The starting design is a 121-residue nanobody set against a bacterial antibiotic biosynthesis monooxygenase.

Target sequence: MSEARVSNNKTEFAVIYQWLIKPGKETQFRKAWEGLTLLQMNNRGSRGSRLHKSEQGTWIAYAQWVDKKSWEASCEQKPEDEMWSQLMLDAVEDTWPPTFLAPIADHLMPEQLASQGLTGPHVKH

Starting nanobody: QVQLVESGGGLVQPGGSLRLSCAASGIDISIANAGWYRQAPGKQRELVARSYILGGTRYADSVKGRFTISRDNDKSTVYLQMNSLKPEDTAVYYCNILSYSPAPFLFENSWGQGTQVTVSS

Predicted starting complex, target first:
Amino acid sequence: MSEARVSNNKTEFAVIYQWLIKPGKETQFRKAWEGLTLLQMNNRGSRGSRLHKSEQGTWIAYAQWVDKKSWEASCEQKPEDEMWSQLMLDAVEDTWPPTFLAPIADHLMPEQLASQGLTGPHVKH
Amino acid sequence: QVQLVESGGGLVQPGGSLRLSCAASGIDISIANAGWYRQAPGKQRELVARSYILGGTRYADSVKGRFTISRDNDKSTVYLQMNSLKPEDTAVYYCNILSYSPAPFLFENSWGQGTQVTVSS
Repeated sequence: MSEARVSNNKTEFAVIYQWLIKPGKETQFRKAWEGLTLLQMNNRGSRGSRLHKSEQGTWIAYAQWVDKKSWEASCEQKPEDEMWSQLMLDAVEDTWPPTFLAPIADHLMPEQLASQGLTGPHVKH
Repeated sequence: QVQLVESGGGLVQPGGSLRLSCAASGIDISIANAGWYRQAPGKQRELVARSYILGGTRYADSVKGRFTISRDNDKSTVYLQMNSLKPEDTAVYYCNILSYSPAPFLFENSWGQGTQVTVSS
């Protein structure tokens, strides 16, 4: 049985981050998070990240990496931008330990395929 | 190794004042958020006051106007001045430092052991 496209994507590691944001600093946090994320994609091998607001009120990012070693190597470097780092911390009330993930199967539908009416094996309407 | 040591707690009459101190070692508080939390018996730990890395502050509604957080970065110390104390302020008070981690997007919470404040007539 073949696994759904995980090996073809070259994404073997993901991280979930979670924060509680200082009331009134949501925009400041998002801008700092975006600035740092783009720098990591350009300079440190991040494969992208998505930021979410949970129903419990915390904010959660799902970040993809080629592998855990790439993420670890990035962690041992100095912050790329002191101002974005300070602005992000300034907006944070609390944080959780990260959750490390190894992708096992992937049936996410790419946005373009969904908009064209194409579906994966288990898409529901 | 980060160590946070609270002091200045004790027994005080209603309307009195106390000044809590949190001595931090192994960490640079000038690039961190610092705060005070408290926990009364049978209750969840709650935020009392926070001083943010860029200079802002936040207070719980129950202590606004009575408590003041401050810090002395040169002495690596965080303070909580507590005035007009009430019996409902009775709790163990904990120092908290939220600081950078080398890992991207990760911050490290550090906590002290707590200092008891008791307000009773």

Numbering runs sequentially along each chain. The binder's CDR3 loop lays Phe105, Leu106 and Phe107 across a largely hydrophobic surface that includes target Tyr17, Trp19 and Met88, while CDR1 and CDR2 meet the target stretch around Leu89 to Glu93. Every structure and outcome here is computed rather than measured.

## Candidate 1

Binder Tyr52 rests against target Lys22 and hydrogen-bonds to Glu93. How does p.Tyr52Phe change binding?

Prediction: It boosts binding, and this becomes the parent sequence. Phe52 keeps both neighbours without the hydrogen bond, suggesting that the ring suffices. CDR3 also gains backbone bonds to target Cys75 and Gln77, which may contribute.

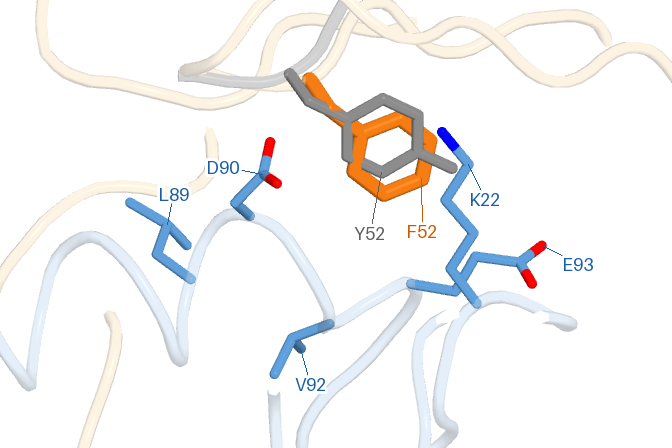
The p.Tyr52Phe edit near target Lys22 and Glu93, with the old side chain gray, the new one orange and target residues blue. Throughout, dashed lines are the polar contacts of just the one model drawn; some don't hold up in repeat predictions, and the text doesn't count them.

## Candidate 2

Binder Arg50 and Ala103 bond to the backbones of target Glu93 and Cys75, respectively, while binder Phe105 nestles among target Trp19, Trp33, Leu36 and Met88. Do p.Arg50Ile, p.Ala103Phe and p.Phe105Trp together weaken or strengthen binding?

Prediction: They weaken it greatly, and no reliable placement emerges. Crowding by the larger rings is plausible, but no edit can be singled out.

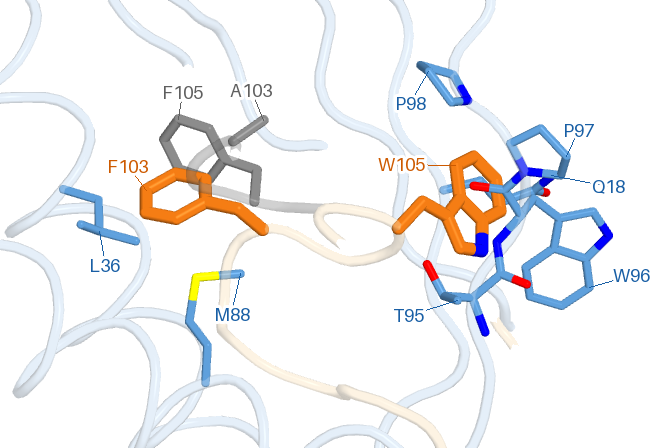
The p.Phe105Trp and p.Ala103Phe edits, overlaid on the parent's pose near target Leu36, Met88 and Trp96.

## Candidate 3

Binder Ile53 touches target Gln86, Leu89 and Asp90. Is binding weaker or stronger with p.Ile53Val?

Prediction: Neither, so the parent sequence stays. Val53 lets go of target Gln86 but keeps Leu89 and Asp90, so isoleucine's extra carbon seems dispensable.

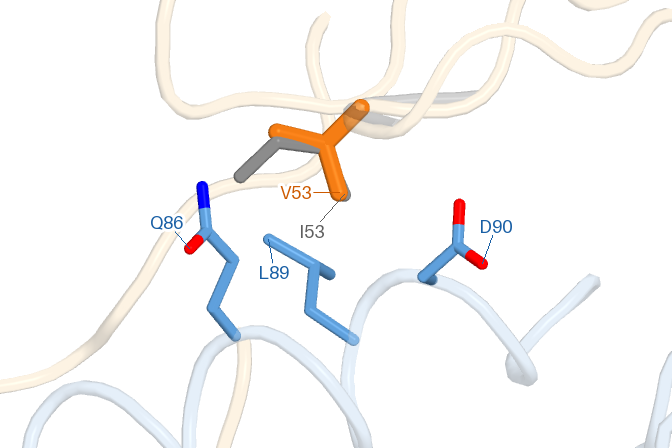
The p.Ile53Val edit beside target Gln86, Leu89 and Asp90.

## Candidate 4

Binder Phe52 meets target Lys22 and Glu93, binder Leu98 meets target Leu89, and binder Phe105 bonds through its backbone to target Trp19. Is a variant with p.Phe52Tyr, p.Leu98Tyr and p.Phe105Pro likely to gain or lose affinity?

Prediction: It is likely to lose a great deal, and its position on the target is uncertain. Proline lacks both an aromatic ring and a backbone NH, a possible cause, though the other edits may share the blame.

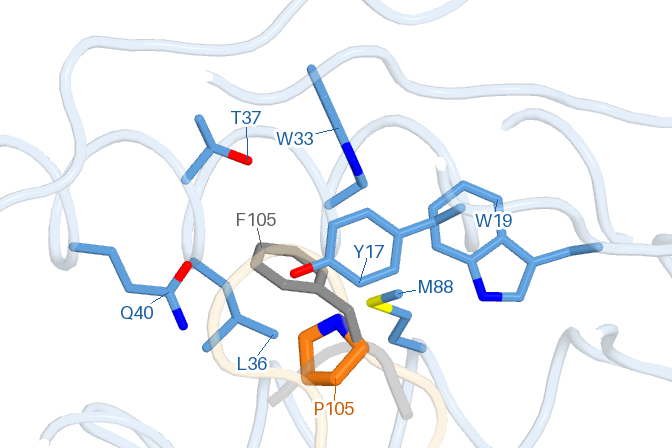
The p.Phe105Pro edit with target Tyr17, Trp19 and Trp33.

## Candidate 5

Binder Tyr100 lies along target Glu82, Ser85 and Gln86. Would you expect p.Tyr100Arg to destabilise the complex?

Prediction: No, the complex is likely stabilised, and the edit joins Phe52 in the parent sequence. Arg100 hydrogen-bonds to target Ser85, and its positive charge may suit a helix bearing Asp81 and Glu82.

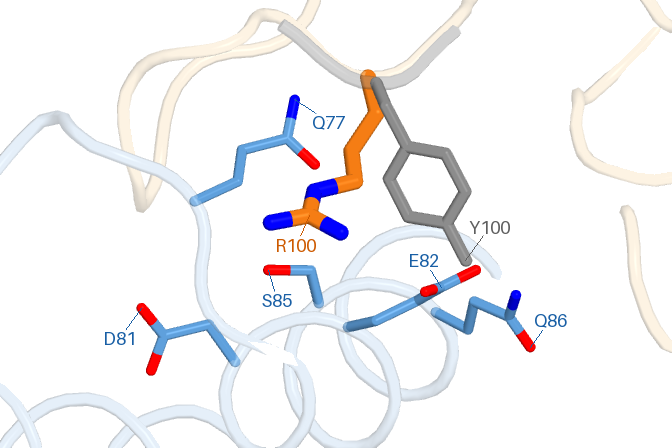
The p.Tyr100Arg edit near target Asp81, Glu82 and Ser85.

## Candidate 6

Binder Gly55 grazes target Asp90, while binder Phe105 and Phe107 both press on target Trp19 and Met88. How do p.Gly55Asp, p.Phe105Tyr and p.Phe107Tyr change binding?

Prediction: They erode it severely. Both rings keep their contacts, and Tyr105 even bonds to target Thr37, so the contacts do not explain the loss. Repulsion between binder Asp55 and target Asp90, or the cost of burying a hydroxyl, might.

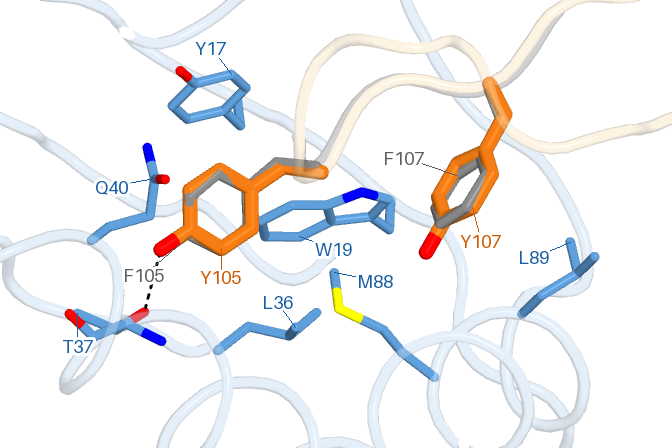
The p.Phe105Tyr and p.Phe107Tyr edits among target Trp19, Thr37 and Met88.

## Candidate 7

Binder Asn33 hydrogen-bonds to the backbone of target Leu89 and Val92. Does p.Asn33Ile weaken or strengthen binding?

Prediction: It weakens binding sharply. Ile33 still touches target Leu89, but its hydrocarbon side chain cannot form those bonds, probably leaving polar backbone groups without a partner.

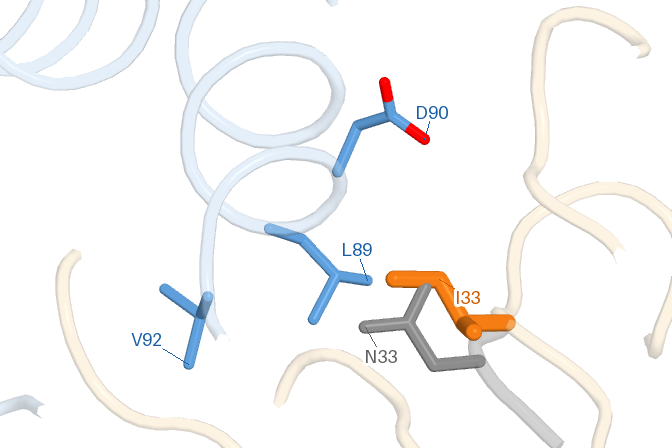
The p.Asn33Ile edit beside target Leu89, Asp90 and Val92.

## Candidate 8

Binder Ile53 sits on the target helix at Gln86, Leu89 and Asp90. Is binding weaker or stronger with p.Ile53Phe?

Prediction: Weaker. Phe53 has the same neighbours, so the cause is unclear. Since valine is tolerated, this spot may prefer a compact, branched side chain to a ring.

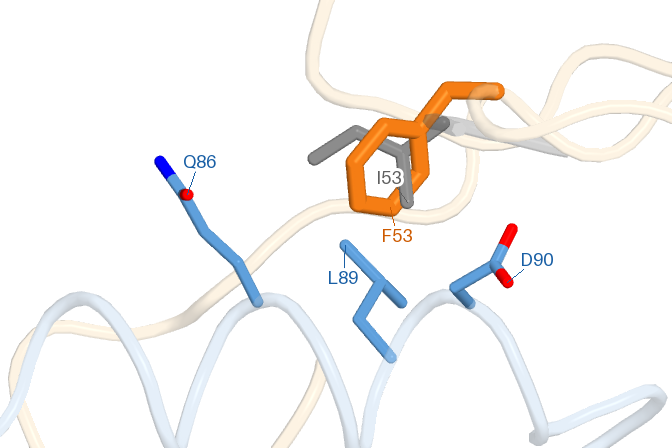
The p.Ile53Phe edit against target Gln86, Leu89 and Asp90.

## Candidate 9

Binder Arg58 touches target Pro23 and forms a salt bridge with Glu93. Is the p.Arg58Tyr variant likely to gain or lose affinity?

Prediction: It is likely to lose much of its affinity. Tyr58 only brushes target Glu93, suggesting that it is costly to give up the salt bridge with no polar bond in its place.

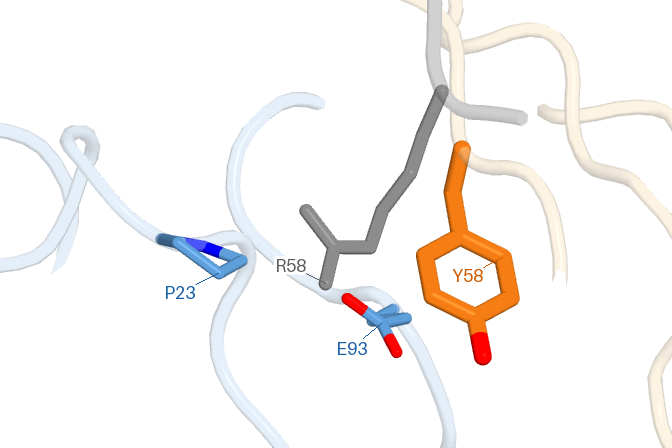
The p.Arg58Tyr edit near target Pro23 and Glu93.

## Candidate 10

Binder Phe105 fills a pocket lined by target Tyr17, Trp19, Trp33, Leu36, Thr37, Gln40 and Met88. Would you expect p.Phe105Val to destabilise the complex?

Prediction: Yes, the complex is likely destabilised. Val105 no longer reaches target Thr37 or Gln40 and loses the backbone bond to Trp19. Though hydrophobic, valine is probably too small.

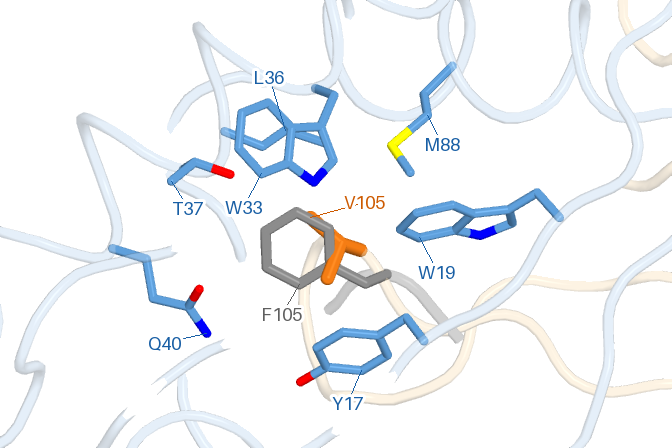
The p.Phe105Val edit among target Trp19, Thr37 and Gln40.

## Candidate 11

Binder Pro104 contacts target Leu36, Gln40 and Cys75. How does p.Pro104Ile change binding?

Prediction: It leaves binding about as is, and is not carried forward. Ile104 trades target Leu36 for Gln77, Asp81 and a backbone bond to Cys75, while binder Arg100 loses its bond to target Ser85. Gains and losses may cancel.

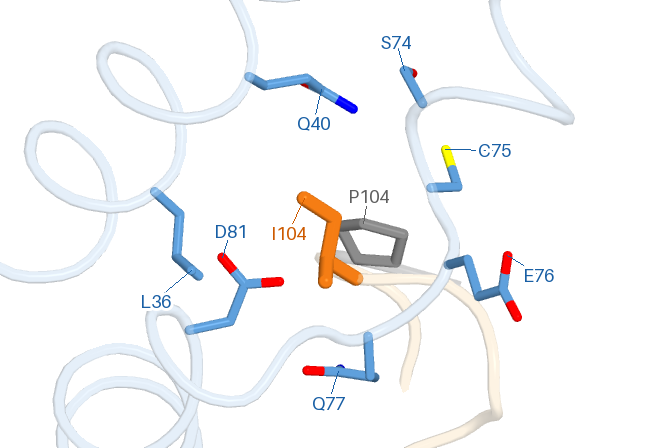
The p.Pro104Ile edit near target Leu36, Cys75 and Gln77.

## Candidate 12

Binder Leu54 bonds through its backbone to target Asp90. Binder Leu98 leans on target Leu89, which binder Ser99 just skims. Do p.Leu54Ile, p.Leu98Met and p.Ser99Gly weaken or strengthen binding?

Prediction: They weaken it greatly. Ile54 keeps its bond and Met98 adds target Val92 and Asp94, but binder Arg50 loses its bond to target Glu93. Glycine may also loosen CDR3, though the edits' effects cannot be separated.

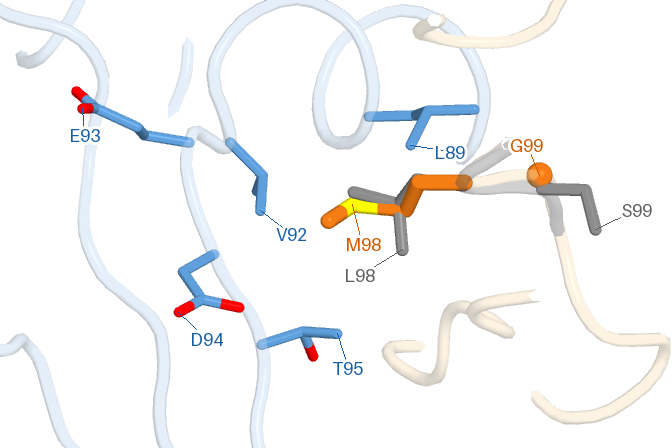
The p.Leu98Met and p.Ser99Gly edits near target Leu89, Val92 and Asp94.

## Candidate 13

The small amide of binder Asn33 bonds to the target backbone at Leu89 and Val92. Is binding weaker or stronger with p.Asn33Tyr?

Prediction: Far weaker, with no dependable bound arrangement. The ring is probably too bulky to reproduce those bonds. Like isoleucine, it points to a need for asparagine here.

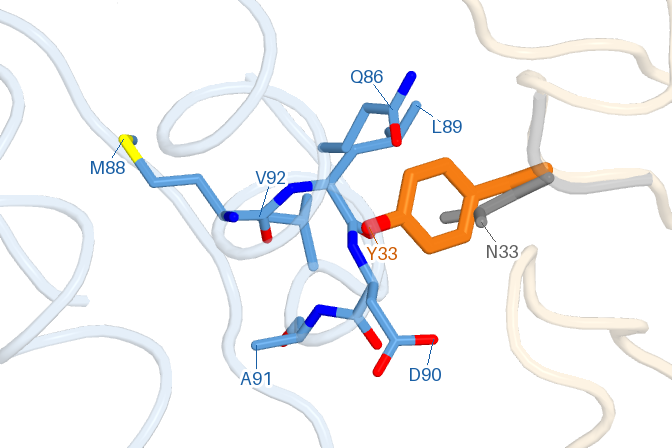
The p.Asn33Tyr edit, overlaid on the parent's pose near target Leu89 and Val92.

## Candidate 14

Binder Phe107 lies against target Trp19, Met88, Leu89, Val92 and Thr95. Is the p.Phe107Tyr variant likely to gain or lose affinity?

Prediction: Likely neither, and the parent sequence stands. Tyr107 keeps the same contacts, apparently with room for its hydroxyl. The loss in candidate 6 therefore probably comes from its other edits or from the combination.

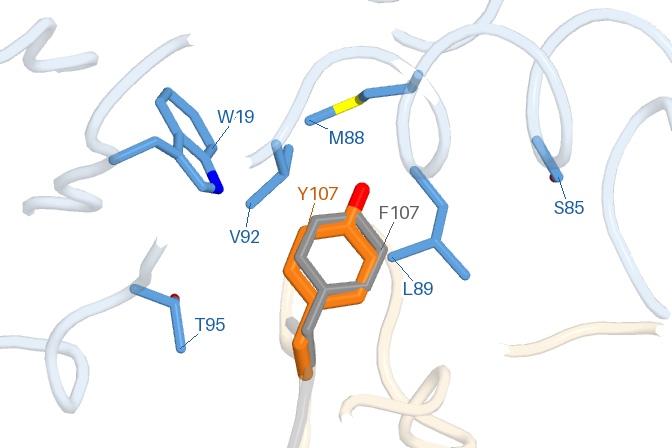
The p.Phe107Tyr edit among target Trp19, Met88 and Val92.

## Candidate 15

Binder Arg100 bonds to target Ser85, binder Pro102 grazes target Cys75 and Gln77, and binder Pro104 meets target Leu36, Gln40 and Cys75. Would you expect p.Arg100Thr, p.Pro102Glu and p.Pro104Tyr to destabilise the complex?

Prediction: Yes, it is likely destabilised. Tyr104 reaches more of the target, but Glu102 makes little contact and Thr100 lacks the bond to target Ser85. A more negative loop may also suit the acidic helix poorly, though no edit is isolated.

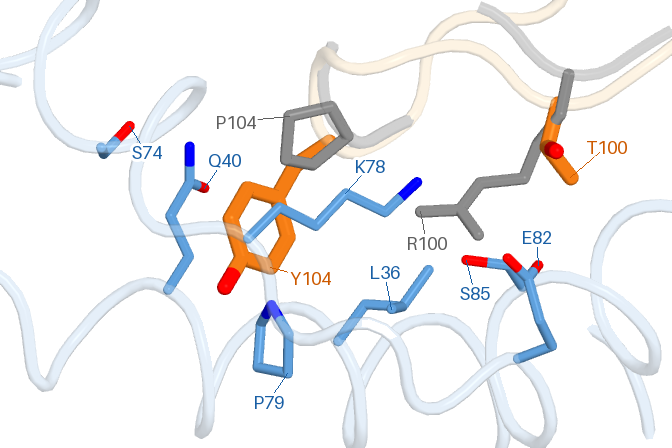
The p.Pro104Tyr and p.Arg100Thr edits near target Leu36, Lys78 and Ser85.

## Candidate 16

Binder Leu54 touches target Asp90, while binder Ala103 and Pro104 both touch target Cys75. How do p.Leu54Met, p.Ala103Gly and p.Pro104Ile change binding?

Prediction: They erode it, although Met54 adds target Gln86 and Leu87 and Gly103 forms a backbone bond to target Cys75. Since p.Pro104Ile alone is neutral, the flexibility of methionine or glycine, or the combination, may be responsible.

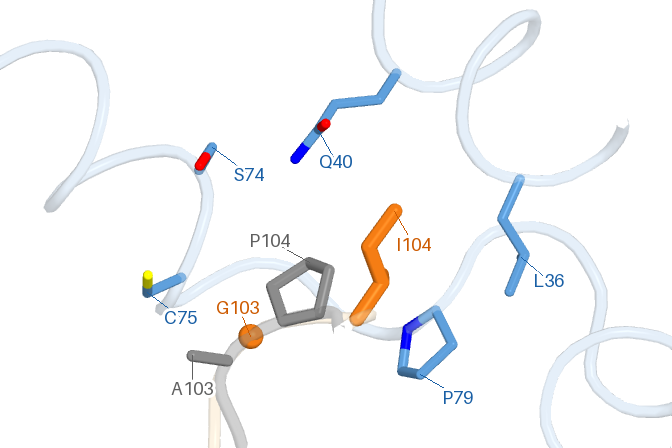
The p.Pro104Ile and p.Ala103Gly edits near target Leu36, Gln40 and Cys75.

## Candidate 17

Binder Arg58 pairs with target Glu93, binder Leu106 rests on target Tyr17 and Pro98, and binder Asn109 scarcely reaches target Asp94 and Thr95. Do p.Arg58Ser, p.Leu106Ile and p.Asn109His weaken or strengthen binding?

Prediction: They strengthen it, and all are kept. Ser58 replaces the salt bridge with a hydrogen bond to target Glu93, Ile106 adds target Trp71, and His109 bonds to target Asp94 and the Thr95 backbone. In the binder's framework, Tyr37 now bonds to target Asp94 and Leu47 touches target Glu93. This wider network may explain the gain, but no edit earns the credit alone.

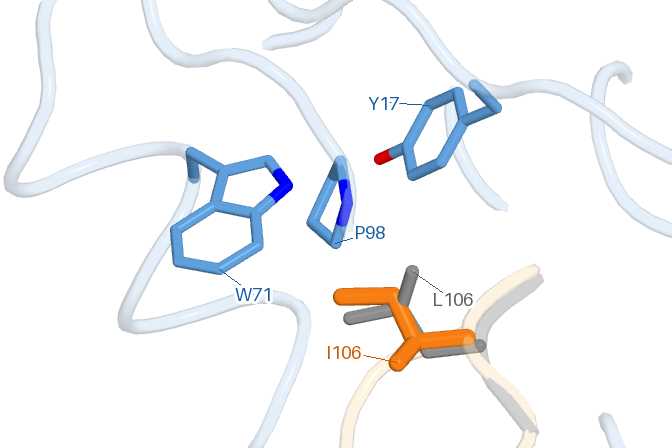
The p.Leu106Ile edit beside target Tyr17, Trp71 and Pro98.

## What the predictions favor

Candidate 17 is the best design overall, predicted to bind far better than the start. It carries p.Tyr52Phe, p.Arg58Ser, p.Tyr100Arg, p.Leu106Ile and p.Asn109His.

Final sequence: QVQLVESGGGLVQPGGSLRLSCAASGIDISIANAGWYRQAPGKQRELVARSFILGGTSYADSVKGRFTISRDNDKSTVYLQMNSLKPEDTAVYYCNILSRSPAPFIFEHSWGQGTQVTVSS

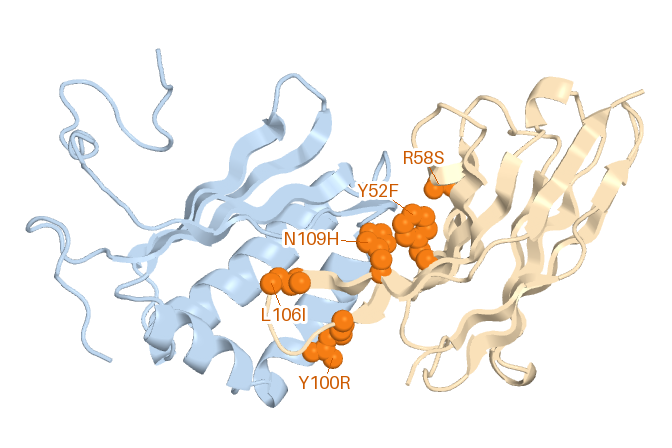
The final complex, with the target pale blue, the binder pale orange and side chains that differ from the start as orange spheres.

The predictions favor a hydrophobic CDR3 anchor around target Tyr17, Trp19 and Met88: phenylalanine at binder position 105, an aliphatic side chain at 106 and an aromatic ring at 107. In CDR2, they favor phenylalanine at 52 and isoleucine or valine at 53.

Around that anchor, they favor polar partners on the binder: Asn33 and Arg50 for the target backbone between Leu89 and Glu93, Arg100 for target Ser85, and a side chain at 58 that bonds to target Glu93. Binder His109 facing target Asp94 looks helpful, though it is seen only in combination.

They argue against isoleucine or tyrosine at binder position 33, aromatic rings at 53 or 58, and shrinking Phe105. Extra contacts alone do not assure better predicted binding, especially when existing hydrogen bonds are lost.